A leucine on one strand of the target, a pyridoxamine 5'-phosphate oxidase N-terminal domain-containing protein from Actinomycetota, lay at the heart of this site, with a helix of an 83-residue minibinder resting across it. All structures and binding effects described here were computed, not measured.

Target sequence: MWELVAGSHTGILSTVRRDGAPVAVPMWFVVADRTVFVRTLAASAKAASVRRDPRVCFTVEHGRAWAELRAAVIHGRAAIVGDAERCAGIDALFDAKYAAFRTPQTVPDATRRHYDRARVHIAIHPAGRPLTWDNAKIRAR

Starting binder: GDEEIDEELEELGEWQPGQLKKLISVYERVAARLKEDPSDPYARRQLRRVMDHFIEIWMNPPNPGDVKQVVKVFGKIDKILAN

This is the structural model for those sequences.
Amino acid sequence: MWELVAGSHTGILSTVRRDGAPVAVPMWFVVADRTVFVRTLAASAKAASVRRDPRVCFTVEHGRAWAELRAAVIHGRAAIVGDAERCAGIDALFDAKYAAFRTPQTVPDATRRHYDRARVHIAIHPAGRPLTWDNAKIRAR
Amino acid sequence: GDEEIDEELEELGEWQPGQLKKLISVYERVAARLKEDPSDPYARRQLRRVMDHFIEIWMNPPNPGDVKQVVKVFGKIDKILAN
């Protein structure tokens, strides 16, 4: 299951709005120690929702046809990662996973400082057993 | 005007089709004002908000090509802020 999650390019993060309605958005993510990490603006609706209500759902899905469908659904609790050393480690995982989209090395200091201040890292800790599907296991052949 | 730019920035969502094109248009208008008056504190706040939206796209790009465009804008923003 965690190999399927880690091997997926994007996942769907579902959060709870102030009015209780769900919002689901595609996110880049990395996995370490059975924990999903995403990044977003500190001032974003996603970050505000997580601070107010940490209940989240994270879903990955694979397959181009129904018979090839593989999916994992992780009900979890989200928390802002506060430790700078941990955040730097998470950034390194993003750099490795999404190598085709390198962090700008020539980004000027003022823009870089704003970039560092503007973002948060969100850890999604599973709360119970993930739900999984693998339709290839049910094929007759 | 300033109110129009602020309203457009509030309307920008976390994800939507065409978001990058709209964001670049807003950036260009704020940048033009800062070229004429680099110390305008209101326009500098607007530029920081514009930067935030570009950073969100950088972290979670809707389209593969968006990252290259965002990197180009980061360089331009620094030149304005250094002025």
């Amino acid at each position: 299951m965690w190999e399927l999650v880690a091997g997926s390019h994007t996942g769907i993060l579902s959060t709870v709005r102030r009015d209780g309605a769900p919002v689901a958005v595609p996110m880049w993510f990395v996995v370490a120690d059975r924990t999903v990490f995403v990044r977003t603006l500190a001032a974003s609706a996603k970050a505000a929702s997580v601070r107010r209500d940490p209940r989240v759902c994270f879903t990955v899905e694979h397959g181009r046809a129904w018979a090839e469908l593989r999916a994992a659904v992780i009900h979890g609790r989200a928390a802002i990662v506060g430790d700078a050393e941990r955040c730097a480690g998470i950034d390194a995982l993003f750099d490795a996973k999404y190598a085709a989209f390198r962090t700008p090395q020539t980004v000027p200091d003022a823009t870089r400082r704003h970039y560092d201040r503007a973002r948060v890292h969100i850890a999604i800790h599973p709360a119970g057993r993930p739900l999984t599907w693998d339709n290839a296991k049910i094929r007759a052949r | 005007g300033d109110e129009e730019i602020d309203e457009e920035l509030e309307e920008l969502g976390e994800w939507q089709p065409g978001q990058l094109k709209k964001l670049i248009s807003v950036y260009e208008r704020v940048a033009a004002r800062l070229k004429e008056d680099p110390s305008d504190p209101y326009a500098r706040r607007q530029l920081r908000r514009v930067m935030d939206h570009f950073i969100e796209i950088w972290m979670n790009p809707p389209n593969p090509g968006d990252v290259k465009q965002v990197v180009k804008v980061f360089g331009k923003i620094d030149k304005i802020l250094a002025n």

That leucine was target L41, surrounded by D52, I55, E56 and M59 of the binder's helix 3. The following binder loop met target M27 and W28, helix 4 ran past target V107, P108 and T111, and binder E14 paired with target K46. Each mutant was built on the baseline, meaning the best design so far, and compared with it.

## Mutant 1: D52P

Binder D52, in helix 3, lay against target L41 and hydrogen-bonded to target H114. With proline there, predicted binding was weaker. P52 only grazed L41, the hydrogen bond disappeared, and binder I55 lost H114 too. Losing the polar contact probably mattered, and proline may also have strained the helix.

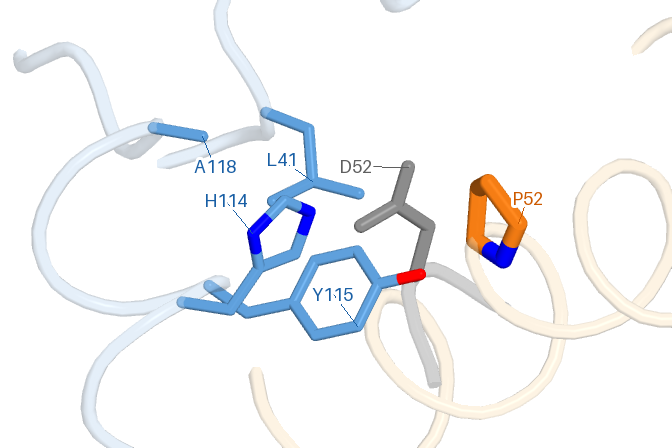
D52P near target L41, H114 and Y115, with the old side chain in gray, the new one in orange and target residues in blue. Only one of the repeated predictions is pictured each time, with dashes for its possible hydrogen bonds; some don't hold up in repeat predictions, and the text doesn't count them.

## Mutant 2: P62V

Binder P62, in the loop after helix 3, had no consistent contact with the target. Valine was superior by the score, and this mutant became the baseline. V62 settled against target P26, while binder E14 and F74 picked up target V23 and P108, respectively. The branched side chain probably covered a small nonpolar patch that proline had missed.

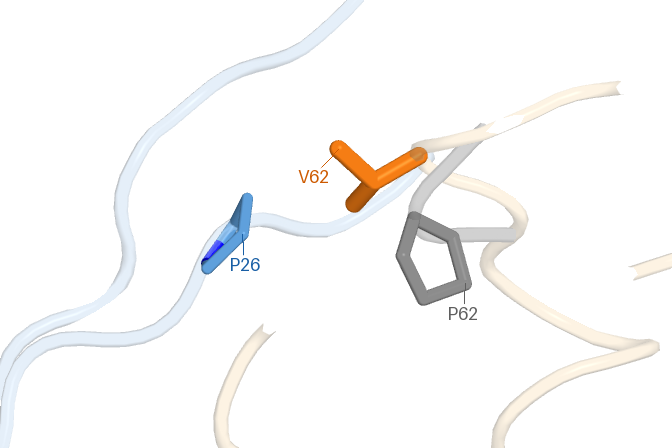
P62V beside target P26.

## Mutant 3: K68L/F74Y

Both swaps fell in helix 4, where K68 had no regular partner and F74 touched target V107, P108 and T111. Predicted binding was much weaker, and the binder could no longer be placed reliably. This pair alone could not show whether removing the charge or adding the hydroxyl was responsible.

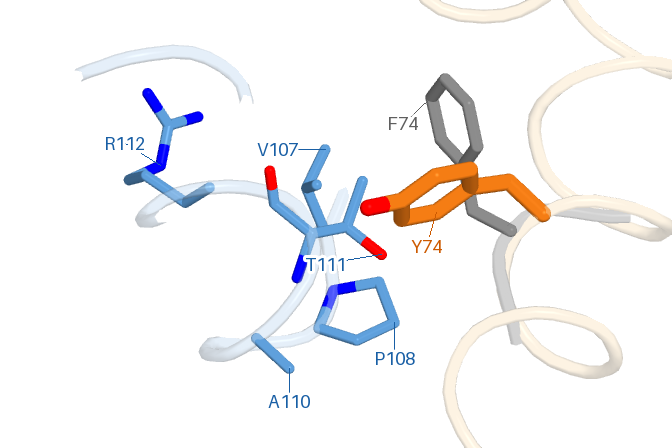
F74Y overlaid on the earlier design's pose, near target V107, P108 and T111.

## Mutant 4: M51T

Binder M51, in helix 3, leaned on target H114. The swap to threonine was predicted to be harmful. T51 hardly reached H114 and binder V62 left target P26, although binder D78 gained a hydrogen bond to the backbone of target A110. Threonine was probably too short here, and its branching suits helices poorly.

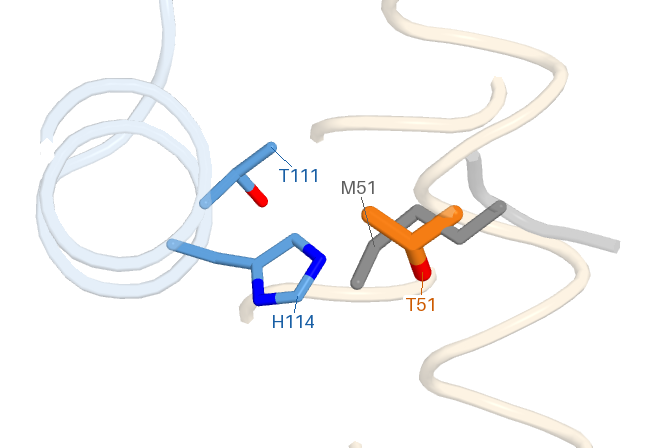
M51T with target T111 and H114.

## Mutant 5: P61I/D78W

The binder's loop residue P61 rested on target W28 and hydrogen-bonded to it through the backbone, while D78 in helix 4 touched target P108. The mutant was far inferior by the score. No dependable binding arrangement emerged. A loosened loop or an oversized tryptophan could have been the cause, but neither swap was tested alone.

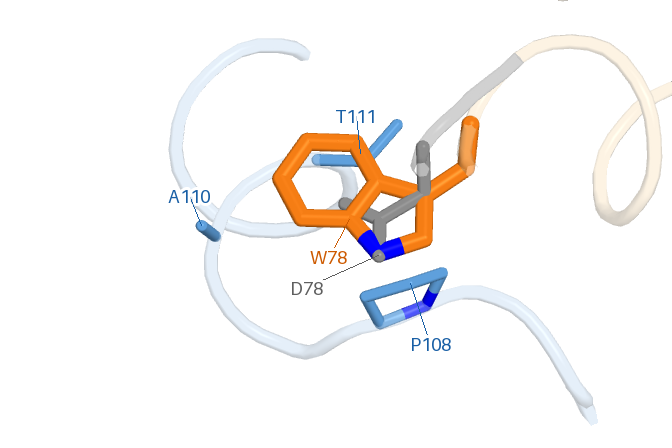
D78W with target P108, A110 and T111.

## Mutant 6: E56Y

Binder E56, in helix 3, nestled against target T40 and L41, hydrogen-bonded to T40 and the L41 backbone, and formed a salt bridge with target K46. Tyrosine made predicted binding much weaker. Y56 still touched T40 and L41, but its polar links were gone and the binder shifted. A bulky ring apparently fitted poorly in a spot suited to a carboxylate.

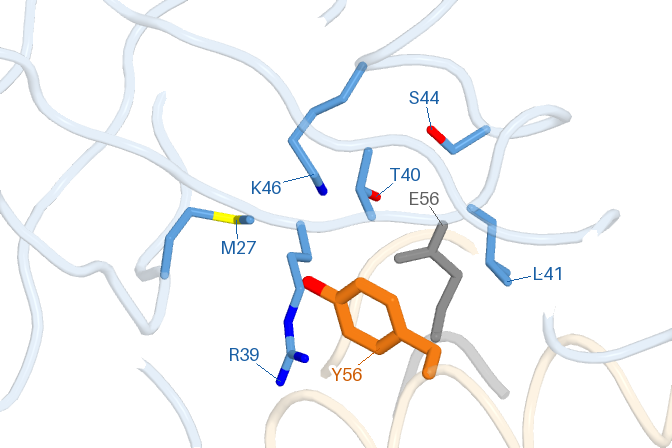
E56Y among target T40, L41 and K46.

## Mutant 7: F74Y

This time binder F74, which lay over target V107, P108 and T111, was changed alone. The swap was predicted to be very harmful. Y74 kept only T111, possibly because its hydroxyl was hard to accommodate on this largely nonpolar surface. That suggested F74Y could have accounted for mutant 3, without showing that K68L was harmless.

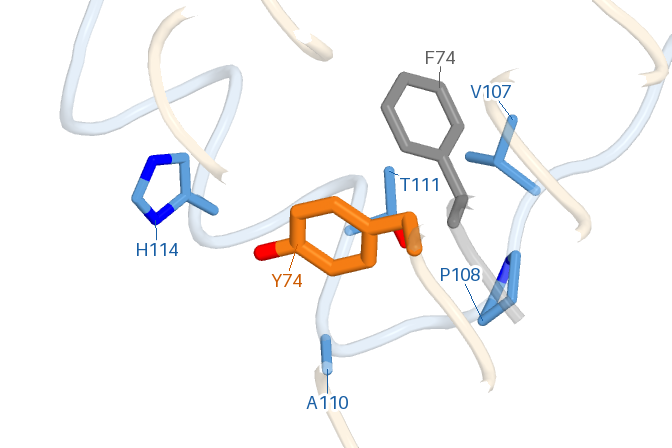
F74Y facing target V107, P108 and T111.

## Mutant 8: E56V/W58Y

In helix 3, E56 engaged target T40, L41 and K46, and W58 sat against target V107 and Y115. Together the swaps were predicted to be harmless but no real help, so the baseline stayed.

V56 retained only L41. Y58 preserved the aromatic packing and added hydrogen bonds to target R102 and the backbone of target Q105. Gains at 58 may have offset losses at 56, or a small residue at 56 may simply have cost little.

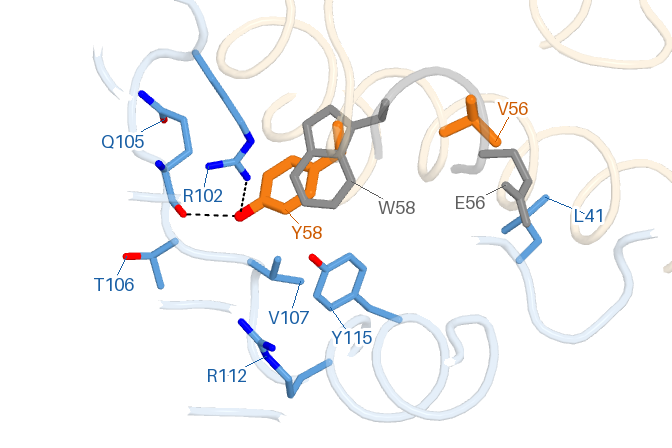
E56V/W58Y with target L41, R102, Q105, V107 and Y115.

## Mutant 9: M51H

Binder M51, still resting on target H114, was next replaced by histidine. Predicted binding was stronger, and M51H joined P62V in the baseline. H51 switched to target T111, both packing and hydrogen-bonding there, while binder D78 engaged target A110 and its backbone. Since D78 had made that backbone bond with M51T too, histidine's reach to T111 seemed the better explanation.

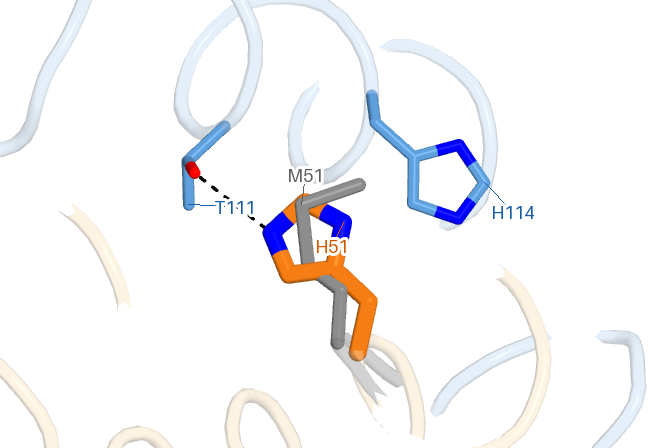
M51H alongside target T111 and H114.

## Mutant 10: P61A/F74L

Binder P61 had been in contact with target W28, and binder F74 with target P108 and T111. The pair proved inferior by the score. A61 only brushed W28, L74 held just T111, and binder D78 lost its bond to the target A110 backbone. Thinner packing at either position could have explained the decline.

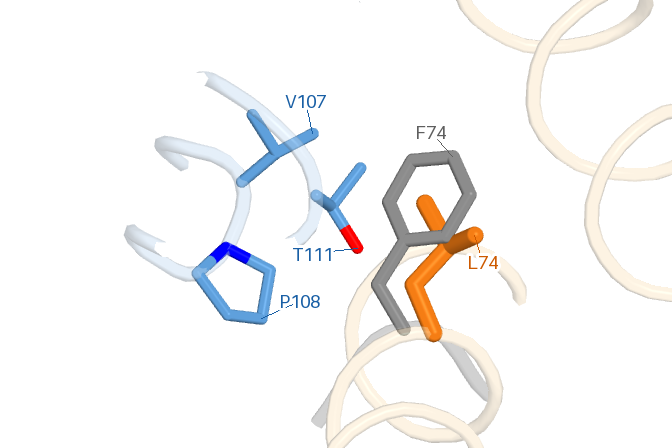
F74L near target V107, P108 and T111.

## Mutant 11: V71F

Binder V71, in helix 4, only skimmed target Q105 and T106. Phenylalanine left predicted binding essentially unchanged and was not carried forward. F71 reached target T103, Q105 and V107, and binder V67 also met T103. The contacts did not explain why this extra packing brought no benefit.

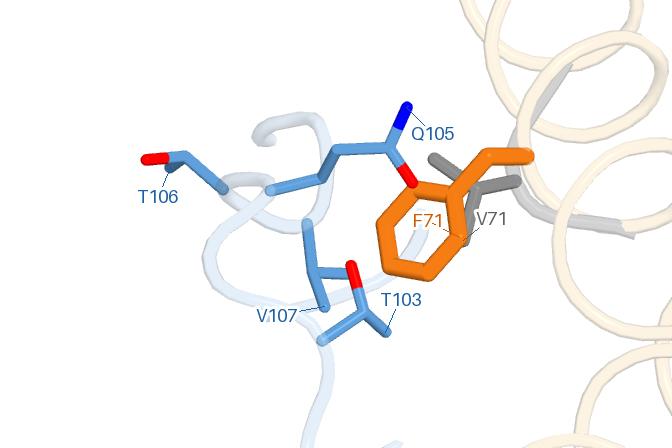
V71F with target T103, Q105, T106 and V107.

## Mutant 12: W58L

In this baseline, binder W58 lay against target R102, V107 and Y115, with its backbone hydrogen-bonded to R102. Leucine was far inferior by the score. L58 made only glancing contact with V107. Binder E14 also lost its salt bridge to target K46, and binder H51 its hydrogen bond to target T111. Given that tyrosine had been tolerated in mutant 8, the position probably needed a broad aromatic face.

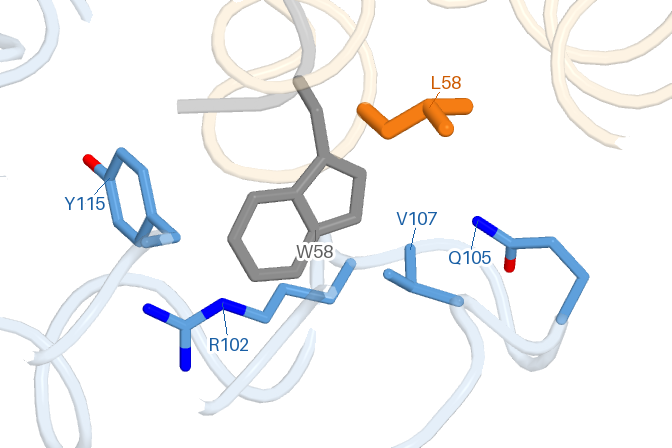
W58L among target R102, V107 and Y115.

## Mutant 13: G13D/V73Y

Binder G13, in helix 1, scarcely reached target A45, and V73 in helix 4 had no lasting target contact. The pair was predicted to be helpful, and both swaps entered the baseline.

D13 packed against A45, while Y73 still had no steady partner. Binder E14 gave up some contact with target A45 and K46 but formed a salt bridge with target R17, and binder W15 met target P26. The rearrangement around position 13 was a plausible cause, but an indirect effect of Y73 could not be excluded.

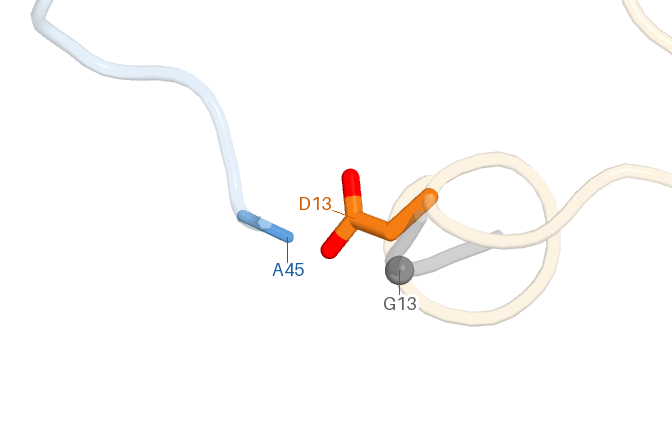
G13D next to target A45.

## Mutant 14: E56Y

Tyrosine was tried on the updated baseline, where binder E56 still linked target T40, L41 and K46. Predicted binding was again much weaker. This time no trustworthy placement was found, consistent with the ring being a poor fit in that polar spot.

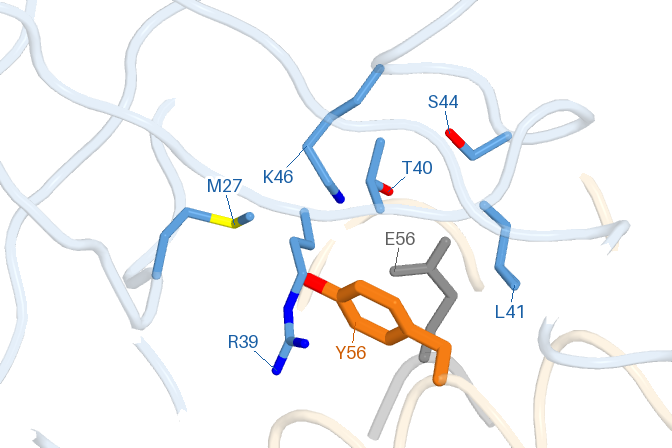
E56Y with target M27, T40, L41 and K46.

## Mutant 15: F74Y

Binder F74, now touching target P108 and T111, was also changed to tyrosine again. The mutant was far inferior by the score. Y74 kept both partners and added target V107, while binder W58 lost V107 and binder D78 stopped packing against T111. Lost packing at 74 therefore could not explain both tyrosine results, and the cost of burying a hydroxyl seemed more likely.

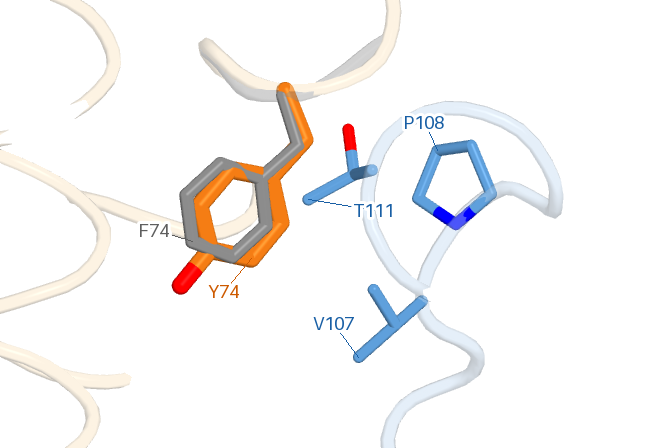
F74Y beside target V107, P108 and T111.

## Mutant 16: D52T

Binder D52 still touched target L41 and hydrogen-bonded to target H114. Threonine was predicted to be very harmful. T52 kept L41 but lost the bond, and new contacts from binder I55 to target H114 and Y115 did not compensate. Both replacements tried at 52 removed that hydrogen bond, which suggested it was important.

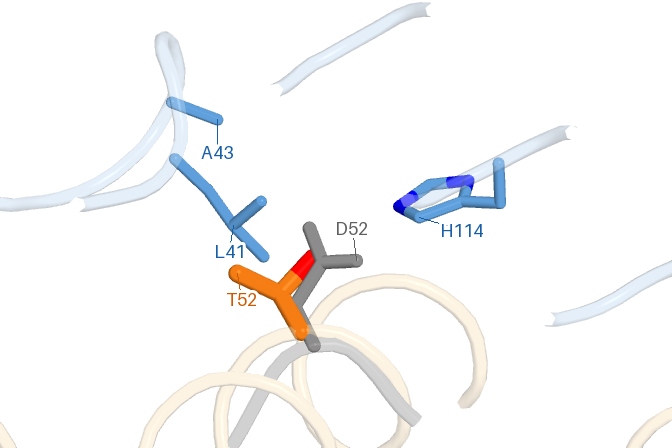
D52T near target L41, A43 and H114.

## Mutant 17: F74V

Valine replaced binder F74 where it met target P108 and T111. Predicted binding was weaker, and the swap was dropped. V74 touched target V107 and T111, while binder D78 traded its packing on target A110 and T111 for P108. A smaller nonpolar residue probably filled the space less well, though it cost less than tyrosine.

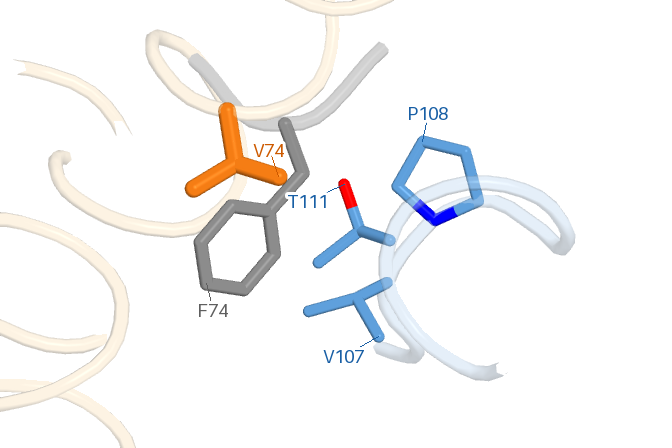
F74V with target V107, P108 and T111.

## What the predictions favored

The best design was mutant 13, carrying G13D/M51H/P62V/V73Y. It was far superior to the start by the score, and its interface was modelled with confidence.

Final binder: GDEEIDEELEELDEWQPGQLKKLISVYERVAARLKEDPSDPYARRQLRRVHDHFIEIWMNPVNPGDVKQVVKYFGKIDKILAN

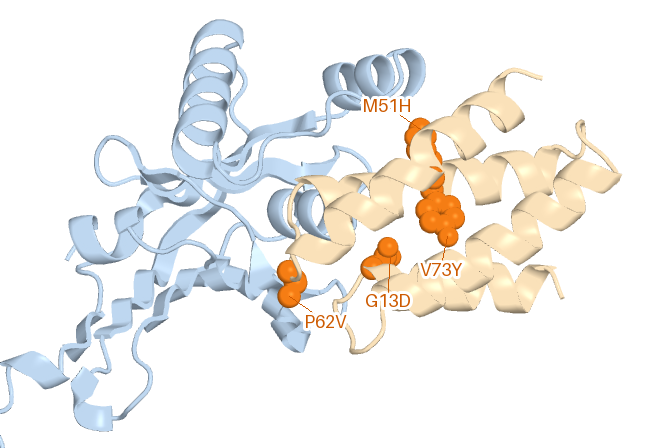
The whole final complex, with the target in pale blue, the binder in pale orange and side chains that differ from the start as orange spheres.

The predictions favored a binder whose helix 3 covered target L41, with polar contacts on either side. That meant aspartate at binder position 52 for target H114, histidine at 51 for target T111, and glutamate at 56 for target T40 and K46, although valine at 56 was tolerated alongside W58Y. Binder I55 and M59 supplied nonpolar packing but were never varied.

Around that core, the modelled interface preferred an aromatic ring at binder position 58 against target V107 and Y115, phenylalanine at 74 against target P108 and T111, and valine at 62 against target P26. Binder D13 and Y73 were supported only as a pair, and the case for keeping P61 and D78 also rested on double mutants.

The swaps most clearly to avoid, by these predictions, were tyrosine at 56 or 74, leucine at 58 and threonine at 52. Proline at 52, threonine at 51 and valine at 74 carried smaller penalties, and extra bulk at 71 offered no predicted gain.